Q: A phenylalanine sits next to last in the target, a DUF2384 domain-containing protein. How does a 94-residue helical minibinder meet it?

Target: MKHIKRYHVQENALMIVEDPGAAYVAGSGYFDFIQLSRSGILKRALLNLSRQLSFSLSELAQVLHISERTLQRYSDDAKLSADTSERAILLSRLYQRGTAVFGDLENFKEWMRTPLPAFNYQLPISLLDTTFGFQLIQDELGRIEHGLFA

Starting binder: SEEERDAEIAALFQEGRKIIMSMWFHIKMGVKEYEEEFEKGRQEYAEIRRDADEYSFEELREKLEELIAYLEEKYPLVKAAAEELKAAREAAEQ

Structure prediction before any mutation:
Amino acid sequence: MKHIKRYHVQENALMIVEDPGAAYVAGSGYFDFIQLSRSGILKRALLNLSRQLSFSLSELAQVLHISERTLQRYSDDAKLSADTSERAILLSRLYQRGTAVFGDLENFKEWMRTPLPAFNYQLPISLLDTTFGFQLIQDELGRIEHGLFA
Amino acid sequence: SEEERDAEIAALFQEGRKIIMSMWFHIKMGVKEYEEEFEKGRQEYAEIRRDADEYSFEELREKLEELIAYLEEKYPLVKAAAEELKAAREAAEQ
Repeated sequence: MKHIKRYHVQENALMIVEDPGAAYVAGSGYFDFIQLSRSGILKRALLNLSRQLSFSLSELAQVLHISERTLQRYSDDAKLSADTSERAILLSRLYQRGTAVFGDLENFKEWMRTPLPAFNYQLPISLLDTTFGFQLIQDELGRIEHGLFA
Repeated sequence: SEEERDAEIAALFQEGRKIIMSMWFHIKMGVKEYEEEFEKGRQEYAEIRRDADEYSFEELREKLEELIAYLEEKYPLVKAAAEELKAAREAAEQ
């Protein structure tokens, strides 16, 4: 009977970017993400996340399902809607997973902007306007990880 | 403690895995140099992981540290080749 190996690669928290006054952090349990979505993340936290991930305003707006104008209208202290906050959290968690799989945020960022056969030569980043796109990318990350380290 | 030793081993596996993935990424993006060095590192990682239960803590740590030293020696070569490839592609676009 084979031993279950005790040593596992742990996913590093990438971050949901916090303003100095926010106490909640990335890497919490799902109930914390539900509560965070419902209460709303601050625009300032979203913009810091966007900067870390190198998203343009247009790309960010597409992922969040809001117009650039609407996004620009929020003050930095404004809380985003539950739906917008949830999508920002999903984005942060996707990049945390991708960084853990690739071992390097900048390499993962480049991969997300590369036309890939697995996505019919679309850019992975262009698929993030739907939750199906998030799932396709998560599945591909699993296949990469399994194929190299199974 | 045993928990501290397990955490140290897990961190070493994760360190090796991260370097291997970084090398893989550059090869996937077109670097043709050092594919054999990458595959050697990947295979050694897999063998250490497969046989981990057969080693003492000290033996396993030593094997992982040797693998990491090898990977740290080779990764800069892969990265330099990746930078040369990127520069060549940018020049061809002009």

A: That residue, F149, lies against the binder's R17, I20 and M21 in helix 1 and Y45 in helix 2. Helix 1 also covers target F102, W111, I144 and L148. All structures and binding outcomes here are inferred by computation, not measured.

Q: Taking the best design so far as the reference, what does S22Q do in helix 1?

A: It ranks higher and becomes the reference. Serine only grazes the target around G103, whereas the longer glutamine hydrogen-bonds to that loop residue's backbone, which may explain the gain.

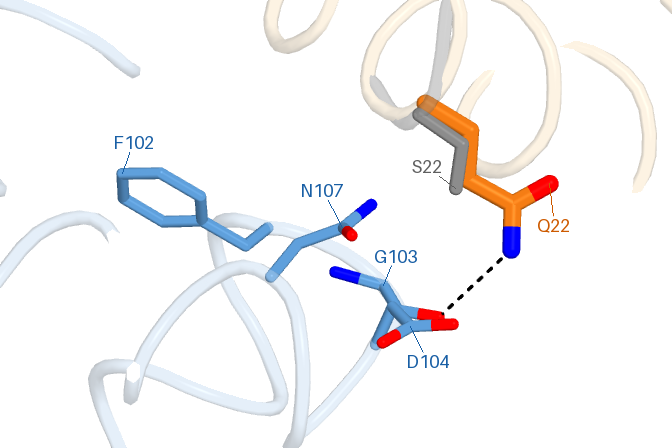
S22Q beside target F102, G103, D104 and N107, with the old side chain gray, the new one orange and target residues blue. The close-ups each come from a single predicted structure, whose polar contacts are dashed; only those that persist from model to model count as bonds in the text.

Q: And F25I, a turn further along?

A: This variant is expected to be a stronger binder and is kept. Isoleucine touches the same target residues as phenylalanine: F102, N107, E110 and W111. The binder shifts, however, and its Q14 takes over from Q22 in bonding to the target's G103 backbone. The smaller side chain may let the helix settle better.

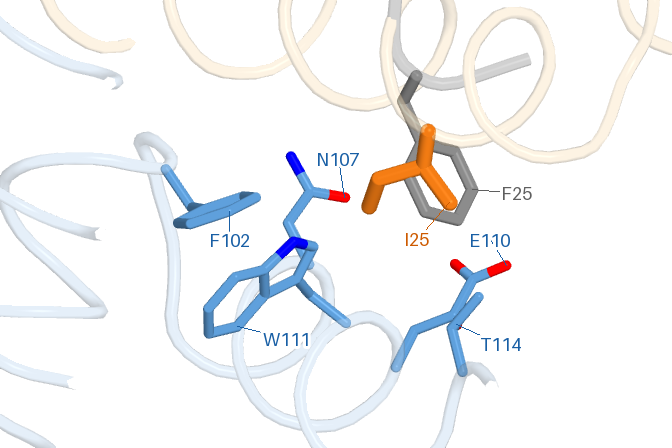
F25I with target F102, N107, E110, W111 and T114.

Q: What about D6L, early in helix 1?

A: It ranks about the same, so D6 stays. The aspartate has no stable contact in the reference, while leucine rests against target K5 and Y7 to no evident benefit.

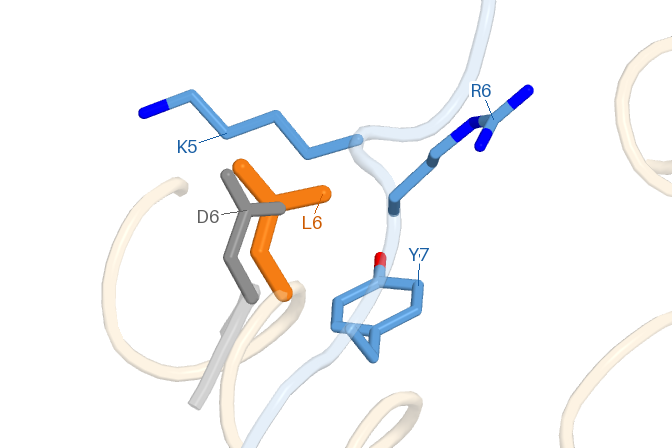
D6L with target K5, R6 and Y7.

Q: How does H26K/M29K fare, at that helix's far end?

A: The pair comes out ahead, and both mutations carry forward. Binder M29 lay against target T114 and P115; K29 instead forms a salt bridge with E110. H26 brushed E110, and K26 holds no steady contact here. Charge pairing is a plausible cause, but neither mutation can be credited alone.

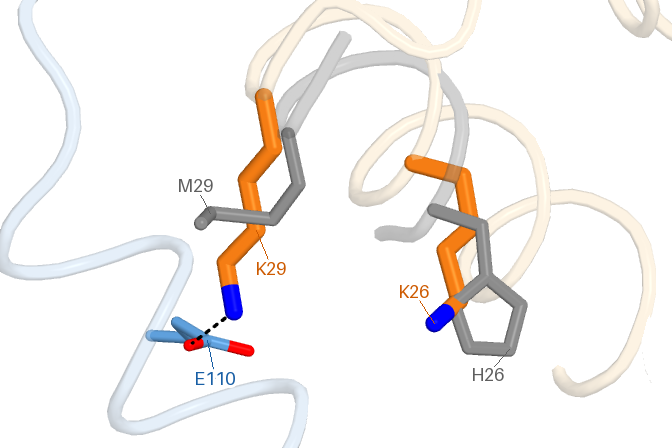
H26K/M29K near target E110, with the old binder laid onto the new pose.

Q: What happens with I25P?

A: It ranks far lower and is dropped. Proline keeps isoleucine's contact with target E110 but loses N107, and as the binder shifts, its K29 stops packing against E110. Proline lacks a backbone amide hydrogen and probably distorts this helix.

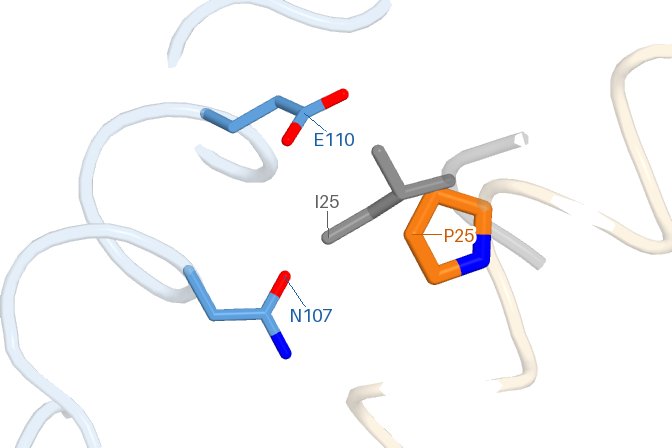
I25P with target N107 and E110.

Q: And W24Y, next door?

A: A stronger binder is expected, making this the new reference. Tryptophan had come to lean on target W111, whereas tyrosine sits against F102, I144 and L148, as tryptophan did in the starting design. The smaller ring seems to fit that hydrophobic patch better in the current pose.

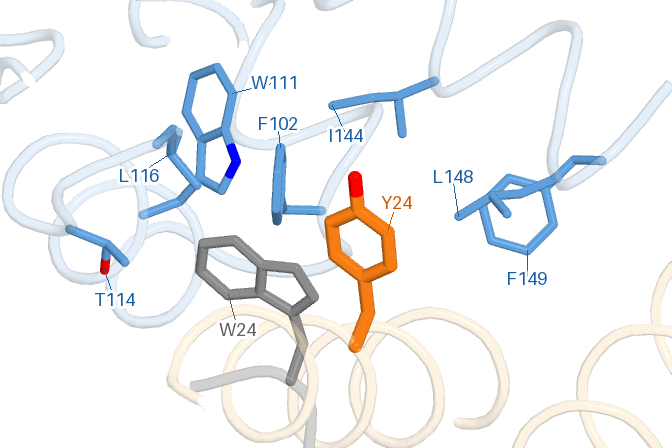
W24Y among target F102, W111, I144, L148 and their neighbors.

Q: Does D6T change anything?

A: The ranking holds about level, and the reference stands. Threonine just skims target Y7, where aspartate has no lasting contact.

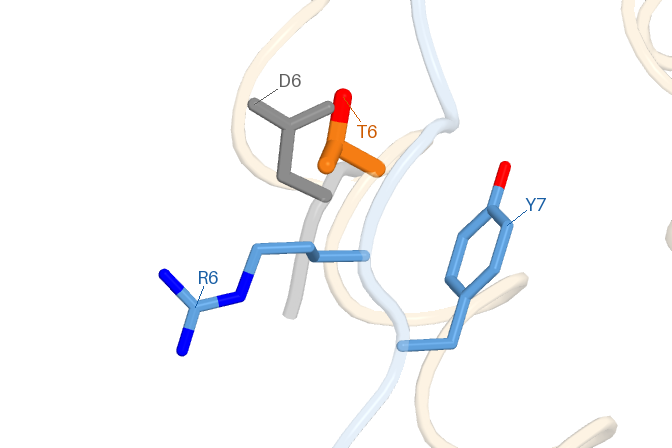
D6T with target R6 and Y7.

Q: What of R17E/Q22N, both in helix 1?

A: It comes out far behind in the prediction and is discarded. Binder R17 hydrogen-bonds to the target's V101 backbone, lies along V101, F102, G103 and F149, and pairs with E145. Glutamate retains only G103 and F149, and binder R49 loses its links to E145 and F149. N22 gains a hydrogen bond to target N107, which Q22 only grazed. Placing a negative charge near E145 is the likely problem, though the mutations are not separated.

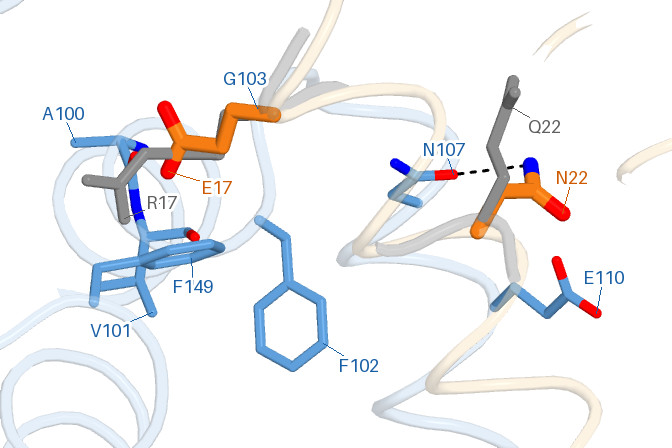
R17E/Q22N with target V101, F102, G103, N107 and F149.

Q: And Q22A by itself?

A: It ranks much the same, so Q22 remains. Either side chain scarcely reaches target N107. Glutamine's earlier backbone bond disappeared when the pose shifted, which may be why it is now dispensable.

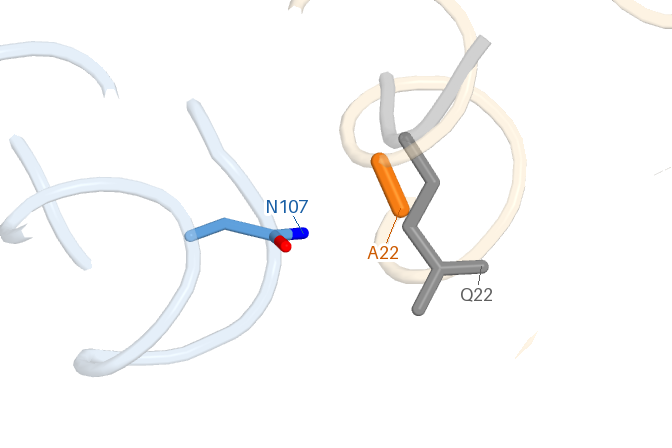
Q22A beside target N107.

Q: In helix 2, how does R49K compare?

A: It comes out roughly even and is not adopted. Lysine preserves arginine's hydrogen bond to the target's F149 backbone but gives up the E145 salt bridge, suggesting that this particular bridge adds little.

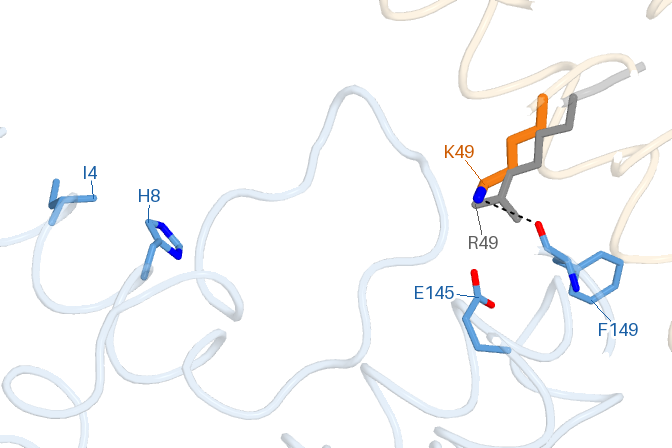
R49K with target I4, H8, E145 and F149.

Q: What does M21Q do, midway along the binding face?

A: It is expected to be a much weaker binder, so M21 stays. Methionine nestles against target F102, L148 and F149. The variant cannot be placed reliably, leaving its contacts unknown, but a polar amide probably suits that oily surface poorly.

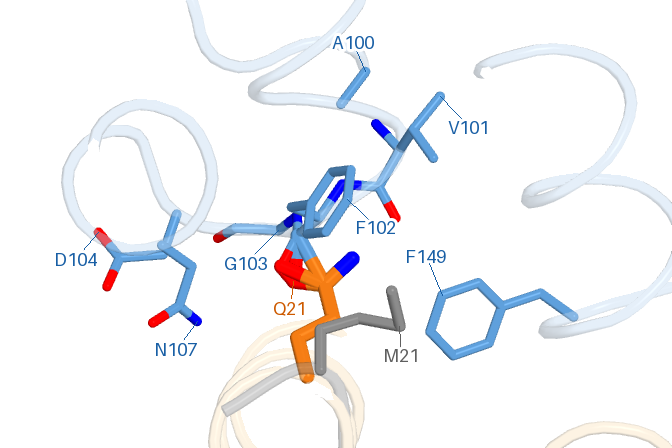
M21Q with target F102, F149 and nearby residues.

Q: And its neighbor, I20D?

A: That ranks lower and is set aside. Isoleucine packs against target F149, which aspartate hardly reaches. Binder R42 picks up contact with that ring, but R17 and R49 both lose their salt bridges to target E145. The acid may both remove hydrophobic cover and compete for those arginines.

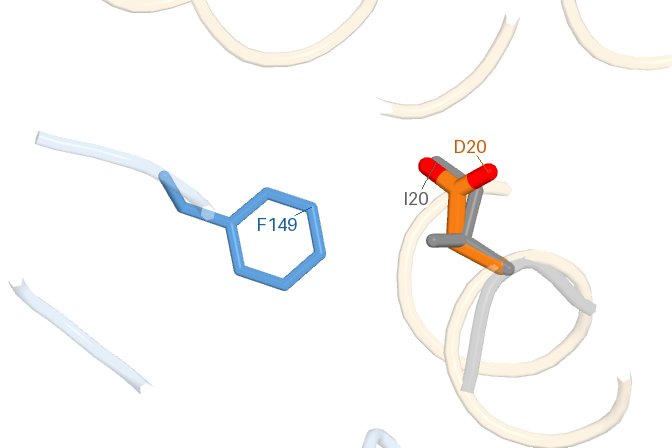
I20D beside target F149.

Q: How about E2R/K26M, toward opposite ends of helix 1?

A: The prediction is about level, and neither mutation is kept. Binder position 2 makes no steady contact either way. In the current reference K26 does form a salt bridge with target E110, and methionine loses it, perhaps cheaply because K29 also pairs with E110.

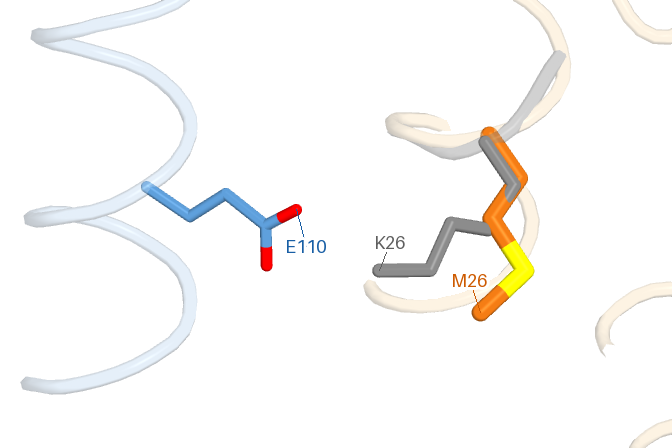
K26M beside target E110.

Q: What happens with R17Y?

A: It falls far behind in the prediction, and R17 is retained. No trustworthy pose emerges for tyrosine. A neutral, rigid ring cannot reproduce arginine's salt bridge to target E145 and may also miss the V101 backbone.

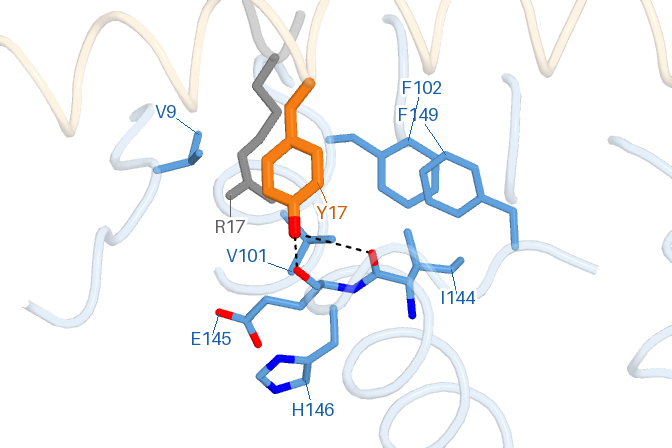
R17Y with target V101, F102, E145, F149 and their neighbors.

Q: And L60M, in helix 3?

A: It ranks about the same, leaving the reference unchanged. Neither leucine nor methionine engages the target steadily in this pose.

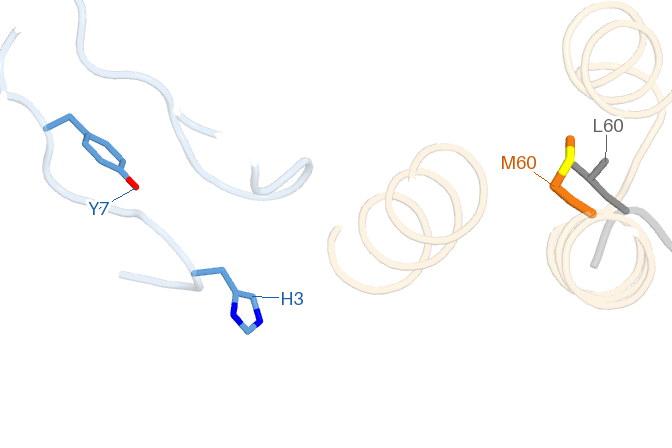
L60M with target H3 and Y7.

Q: Which design is best overall?

A: The one carrying S22Q/W24Y/F25I/H26K/M29K. It ranks far higher than the start, and its interface is predicted with confidence.

Final binder: SEEERDAEIAALFQEGRKIIMQMYIKIKKGVKEYEEEFEKGRQEYAEIRRDADEYSFEELREKLEELIAYLEEKYPLVKAAAEELKAAREAAEQ

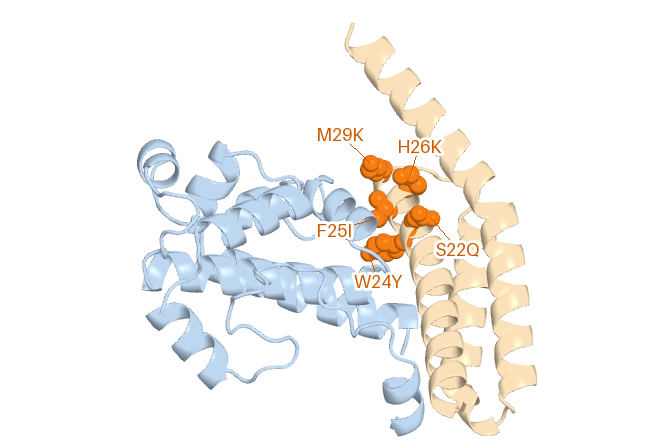
The whole final complex, with the target pale blue, the binder pale orange and side chains that differ from the start as orange spheres.

Q: So what does this target want from a binder?

A: The predictions favor an unbroken helix laying hydrophobic side chains across target F102, I144, L148 and F149. On the binder, that means I20 and M21, with tyrosine preferred over tryptophan at 24 and isoleucine over phenylalanine at 25. From helix 2, R42, Y45, A46 and R49 add contacts with target L148 and F149, and lysine serves about as well at 49.

Around that core they favor positive charge: above all arginine at 17, reaching target E145 and the V101 backbone, and probably a lysine near target E110, as at 29. Binder positions 2, 6, 26 and 60 appear tolerant of the changes tried, and 22 accepts alanine. The things to avoid are proline at 25, an acid at 20, a polar amide at 21 and replacement of R17 with an acidic or aromatic residue.